Substitutions in a minibinder against a STAS/SEC14 domain-containing protein

The target was a STAS/SEC14 domain-containing protein from Anaerolineae. Its site comprised two helical stretches and their adjoining loops, with a mixture of hydrophobic, polar and basic side chains.

Target sequence: MDYQVGISSGCTYEMRDDGIAHFVFLNLKRDAVDVFVDTLKVIVQERVAAQQHSRTLVDASLLTMPTPYAVKRFQELVIDKPDKLRSSVAIITPSKMINTFTRTIFTRMPPDKKSHILLFNTEEEALLWLDARLEEVGP

The starting minibinder had 67 residues and three helices: SFEELIEEFLRAPPEELEETSARFTERFIDLRRAEARERGRPFSEARARRQGEMMAAVLEILRPMVQ

Backbone model:
């Protein structure tokens, strides 16, 4: 198994055999956020160039609180999203605070900026939705 | 509710940020105090204040995207 194992970093990345980009946050320190944002930008560019559906699984189950830096970098991802990107992002977060915060923000966002980003309590539910998205949207 | 606090923050005029952030923080502290009491857990006003101030800062960063 050839991970980019981040025992020394707060965010790990693995491309799964089924084509889902899998990220696990251990914390929201700046370097963890930067690993996530910078890696996902590369993946997204590759998916757009290949005209492929970008499916992403983000395990945020250890996180309890958003931070200003994280939100700023995540906002940059949304603003800089390529027009032709077909994307499905599943976020695992059992935190009630993060769930309420994120859902409330999404309610006030334009549909094209929030589309196909969903929150789940468990990895199983997230993967089922990503499978459904693959069926709906195609590879 | 936390949802109502967020929506009130986002509807407030941006030029009133200092007052809006202070009000959000005090109400956030009240929410965290009530949650701690309900769950029988210790409550730290200092930690709740730091969290409220952090959340207000996060909301101000997001304001251009959600309005």
């Amino acid at each position: 198994m050839d991970y980019q194992v981040g025992i020394s970093s707060g965010c790990t990345y693995e491309m799964r055999d089924d084509g889902i980009a899998h990220f696990v946050f251990l914390n929201l320190k700046r370097d963890a956020v930067d690993v996530f944002v910078d890696t996902l930008k590369v993946i997204v560019q590759e998916r757009v160039a290949a005209q492929q559906h970008s499916r992403t699984l983000v395990d945020a189950s250890l996180l309890t609180m958003p931070t200003p830096y994280a939100v700023k970098r995540f906002q940059e991802l949304v603003i800089d999203k390529p027009d032709k990107l077909r994307s499905s992002v599943a976020i695992i977060t059992p935190s009630k605070m993060i769930n309420t915060f994120t859902r409330t923000i999404f309610t006030r966002m334009p549909p094209d900026k929030k589309s196909h980003i969903l929150l789940f309590n468990t990895e199983e539910e997230a993967l089922l939705w990503l499978d459904a998205r693959l069926e709906e949207v195609g590879p | 509710s936390f949802e109502e606090l967020i929506e009130e923050f986002l509807r407030a005029p941006p030029e009133e940020l200092e007052e809006t952030s202070a009000r959000f923080t005090e109400r956030f502290i009240d929410l965290r105090r009530a949650e701690a009491r309900e769950r029988g857990r210790p409550f730290s006003e200092a930690r709740a204040r730091r969290q409220g101030e952090m959340m207000a800062a996060v909301l101000e960063i997001l304001r251009p995207m959600v309005q």

Every contact and outcome here reflects how a structure prediction model saw the interface, and none was measured in a lab. Each design was made from the running best, and its substitutions were carried forward only if it ranked higher.

Changing I to F at position 61, in binder helix 3, gave much lower predicted affinity. Isoleucine had rested against target P68 and K72, whereas the ring lay against V71 and Q75, and binder V58 lost target T67 and P68. The ring may have been too bulky for the original spot.

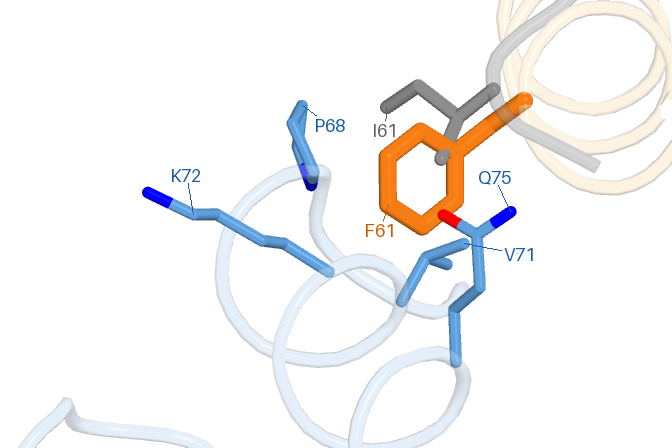
I to F at position 61, with the old side chain gray, the new one orange, and target P68, V71, K72 and Q75 blue. Dashes in these pictures mark polar contacts in a single prediction; only those that persist from model to model count as bonds in the text.

With F to L at position 28, in helix 2, the ranking was essentially unchanged. Phenylalanine had packed against target M97, which leucine only grazed, suggesting that this contact contributed little.

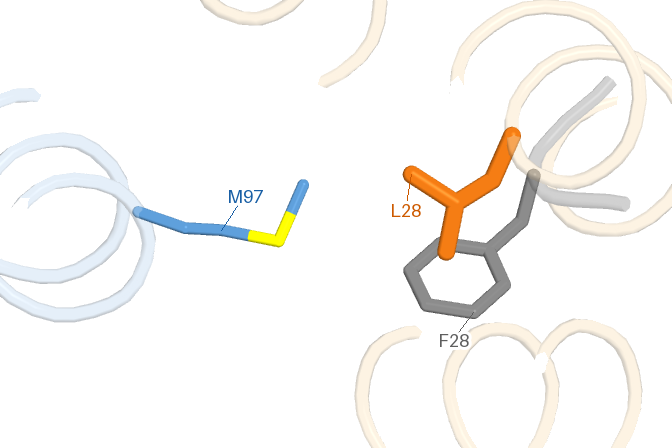
F to L at position 28, beside target M97.

L to R at position 10, in helix 1, and Q to I at position 67, the last residue, together ranked far lower. Binder L10 had leaned on target R108 and Q67 had brushed it, but neither replacement held a steady contact. The binder shifted, and its F2 left target M97 and T100. Repulsion between the new arginine and target R108 was a plausible contributor.

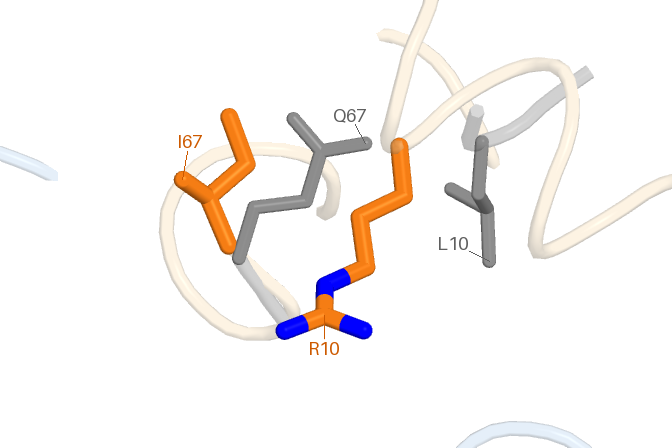
L to R at position 10 and Q to I at position 67, with the old binder overlaid on the new pose.

Predicted affinity fell sharply with L to R at position 62 and V to Q at position 66. In helix 3, leucine had covered target V71, F101 and I105. Arginine hydrogen-bonded to the I105 backbone but left F101, while glutamine in the binder's tail lost target R108. Placing a charge on a hydrophobic patch was probably costly.

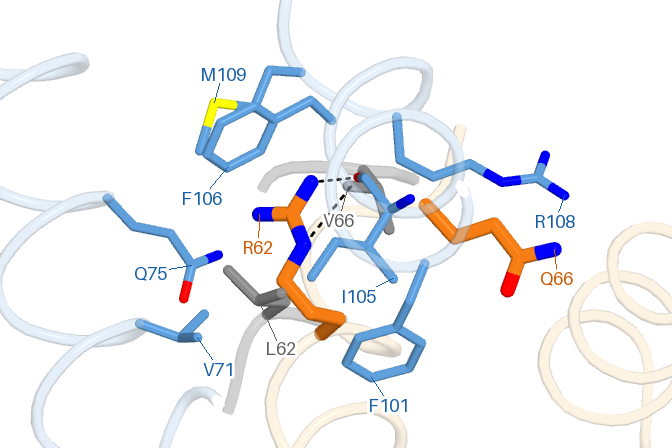
L to R at position 62 and V to Q at position 66, near target V71, Q75, F101, I105, R108 and M109.

The design with F to W at position 28 and A to P at position 57 ranked lower. Tryptophan still met target M97, and proline, like alanine, scarcely reached target P68, but binder M55 lost M97. Proline lacks a backbone amide hydrogen and may have disturbed helix 3.

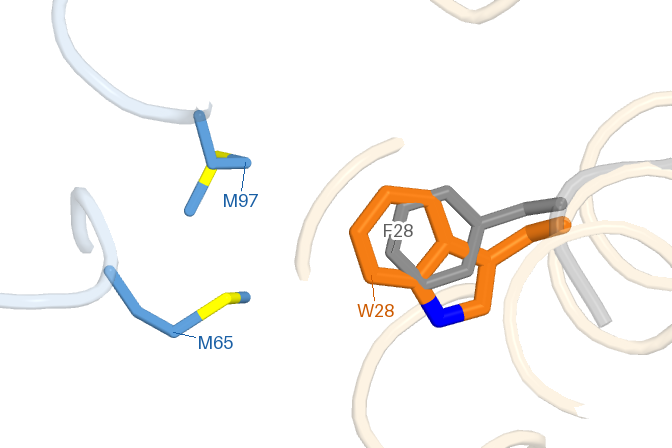
F to W at position 28, with target M65 and M97.

V to I at position 58 and I to L at position 61 left predicted affinity about level. Both helix 3 residues gave up target P68, but binder I58 retained target P66, V71 and F101, and binder L61 touched V71 and K72. New hydrogen bonds from binder Q67 to target R108 may have offset the losses.

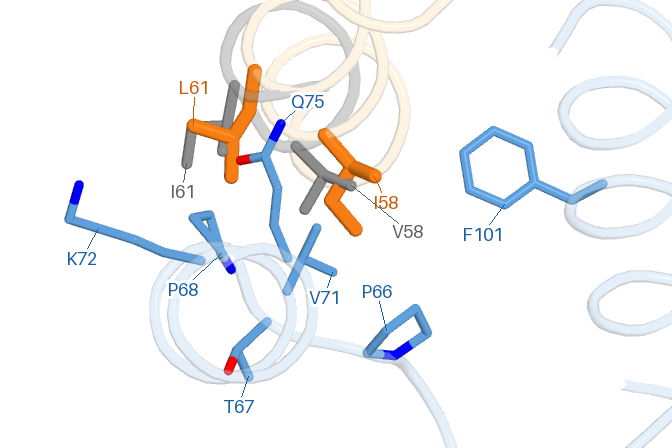
V to I at position 58 and I to L at position 61, among target P66, P68, V71, K72 and F101.

V to L at position 66 ranked higher and became the running best. Valine had touched only target R108, while the longer leucine also reached I105 and M109. This wider hydrophobic contact from the tail apparently outweighed binder V58's loss of target T67 and P68.

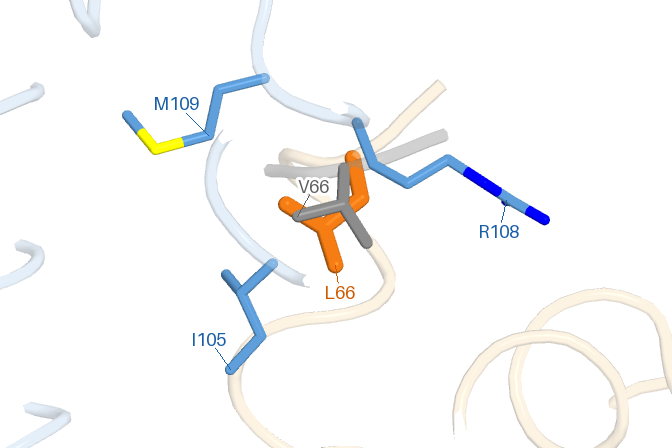
V to L at position 66, with target I105, R108 and M109.

E to R at position 3 and V to S at position 58 raised predicted affinity, and both were kept. In helix 1, glutamate had lain against target T100, and arginine lay against T104. Serine gave up valine's packing with target P66 and F101, stayed on V71, and hydrogen-bonded to the T67 backbone. A small hydroxyl may have suited that loop edge, although neither substitution was tested alone.

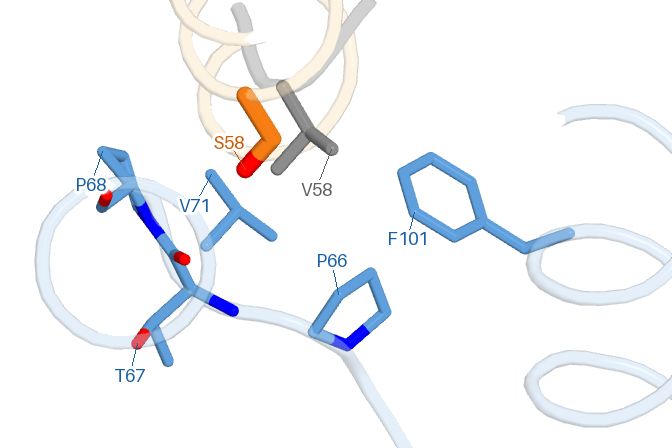
V to S at position 58, with target P66, T67, P68, V71 and F101.

The ranking hardly moved with T to V at position 25 and M to F at position 65, so neither was retained. Binder position 25 had no steady target contact before or after. At the end of helix 3, phenylalanine kept target Q75 and exchanged V78 and M109 for I79, seemingly an even hydrophobic trade.

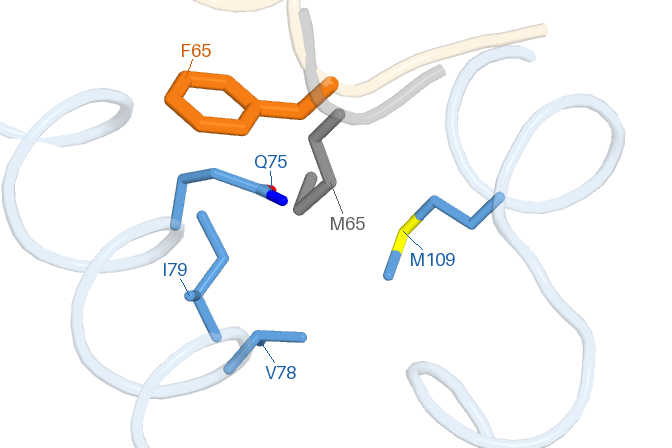
M to F at position 65, with target Q75, V78, I79 and M109.

L to A at position 62 and Q to N at position 67 lowered predicted affinity. Alanine preserved a backbone hydrogen bond to target Q75 but lost the packing with V71, F101 and I105, probably leaving a gap. Asparagine kept the backbone-to-backbone bond with target R108 but lost glutamine's other bond to it and its contact with P110.

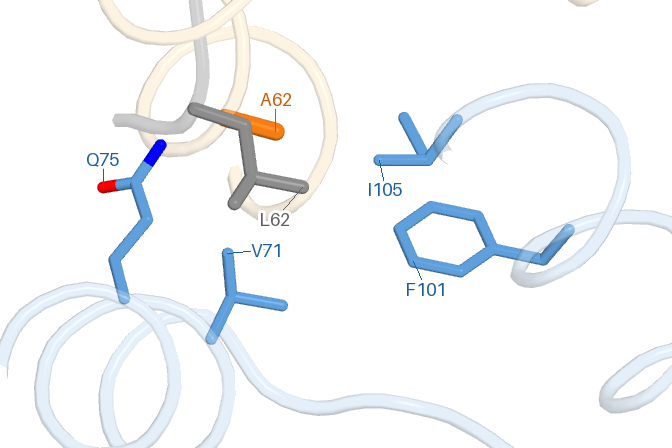
L to A at position 62, with target V71, Q75, F101 and I105.

A design carrying R to L at position 3 and L to V at position 10 ranked far lower. These residues still touched target T104 and R108, respectively, so their own contacts did not explain the drop. Elsewhere, binder Q67 lost its hydrogen bonds to target R108, and binder R11 brought a like charge near it, either of which may have hurt.

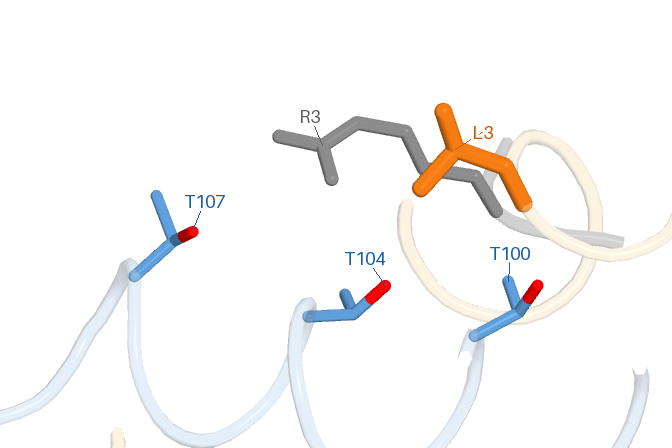
R to L at position 3, with target T100, T104 and T107.

M to L at position 55 and I to V at position 61 ranked on a par with the running best. Leucine stayed on target M65 and P66 and traded M97 for F101. Valine retained target P68, V71 and K72 without the backbone bond to Q75. These aliphatic replacements appeared to preserve enough packing.

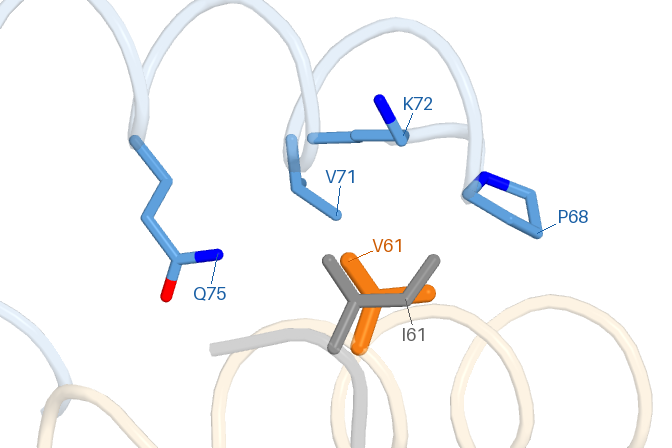
I to V at position 61, with target P68, V71, K72 and Q75.

Predicted affinity was much lower after Q to N at position 51 and S to W at position 58. Asparagine still touched target M65. Tryptophan spread beyond serine's footprint to target M65, P66, I98 and F101, but binder R32, M54 and M55 each lost packing. The large ring may have crowded its neighbors away from the target.

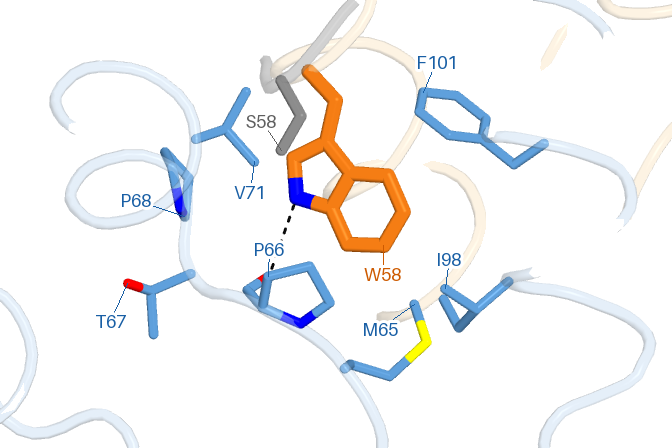
S to W at position 58, among target M65, P66, T67, V71, I98 and F101.

Combining L to Y at position 59 with L to V at position 62 ranked far lower. Tyrosine kept its predecessor's contact with target F101. Valine held target V71 and I105 but lost F101 and the backbone bond to Q75. Its short, branched shape may have fitted poorly, though tyrosine could also have been responsible.

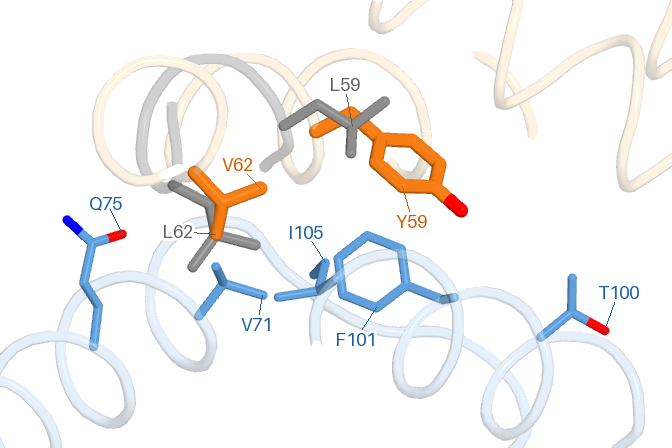
L to Y at position 59 and L to V at position 62, with target V71, Q75, T100, F101 and I105.

F to M at position 28 and L to F at position 62 brought a large drop in predicted affinity. Methionine remained on target M97, while the new ring met target V71, Q75 and I105 but missed F101. This suggested that hydrophobicity without leucine's shape was insufficient at binder position 62.

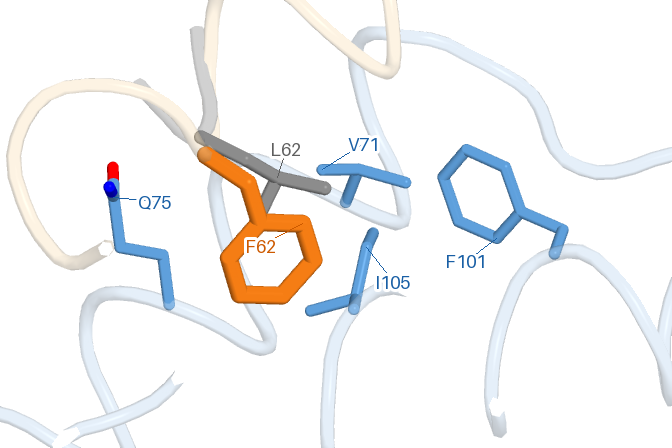
L to F at position 62, with target V71, Q75, F101 and I105.

With M to L at position 55 and M to F at position 65, the design ranked higher and became the running best. Leucine again traded target M97 for F101, and phenylalanine traded target V78 and M109 for I79. Binder S58 also gained target F101. Each substitution had brought no gain with a different partner, so the benefit may have depended on their pairing.

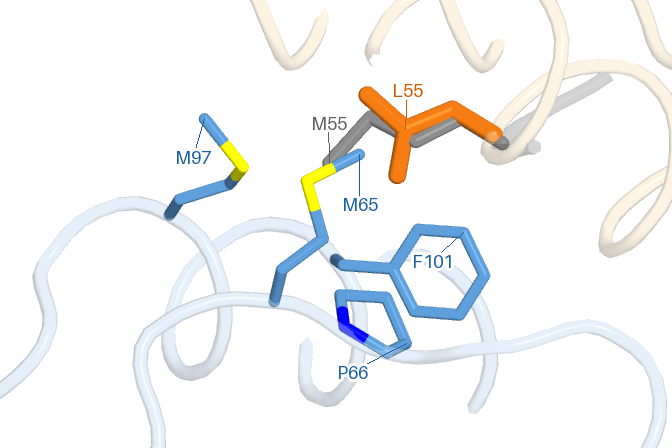
M to L at position 55, with target M65, P66, M97 and F101.

F to M at position 2 and R to N at position 32 ranked lower. Methionine kept target M97 and T100 but lost F101, asparagine gave up a faint contact with M97, and binder R3 left target T104. The aromatic ring had probably helped seat helix 1.

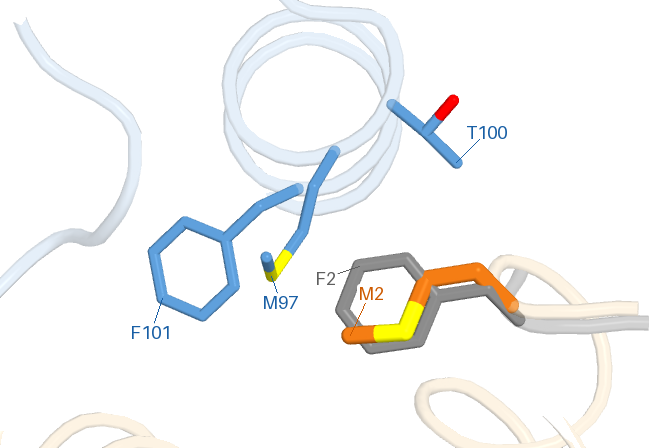
F to M at position 2, with target M97, T100 and F101.

The best design overall carried R3, L55, S58, F65 and L66. It ranked far higher than the start, and its interface was predicted with confidence.

Final sequence: SFRELIEEFLRAPPEELEETSARFTERFIDLRRAEARERGRPFSEARARRQGEMLAASLEILRPFLQ

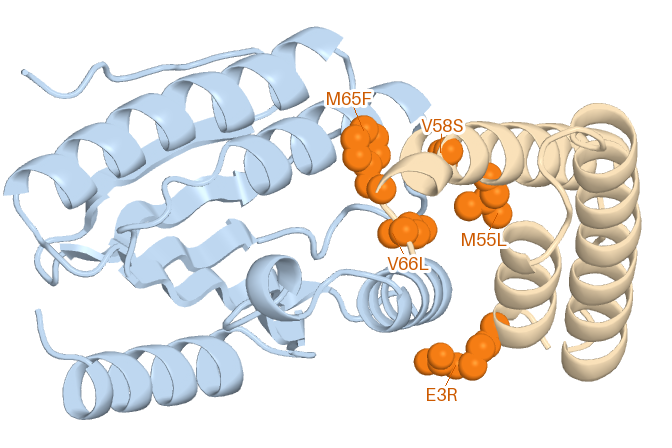
The final complex, with the target pale blue, the binder pale orange and the side chains that differ from the start as orange spheres.

The predictions favored a binder that covered target V71, F101 and I105 with closely fitting hydrophobic side chains, supplied by F2 and I6 in helix 1 and L55, L59, I61 and L62 in helix 3. Every design replacing binder L62 ranked lower, although each carried a second substitution. Binder position 61 tolerated aliphatic residues, and position 58 accepted small or medium ones, with serine favored alongside R3.

Toward the edges, the predictions favored binder L66 reaching target I105 and M109, the only gain traced to a single substitution, and binder F65 against target Q75 and I79 when paired with L55. They also favored keeping binder L10 and Q67 beside target R108. They disfavored an aromatic ring at binder position 61 and, on the less direct evidence of paired substitutions, rings at 58 or 62, arginine at 10 or 62, and proline within helix 3.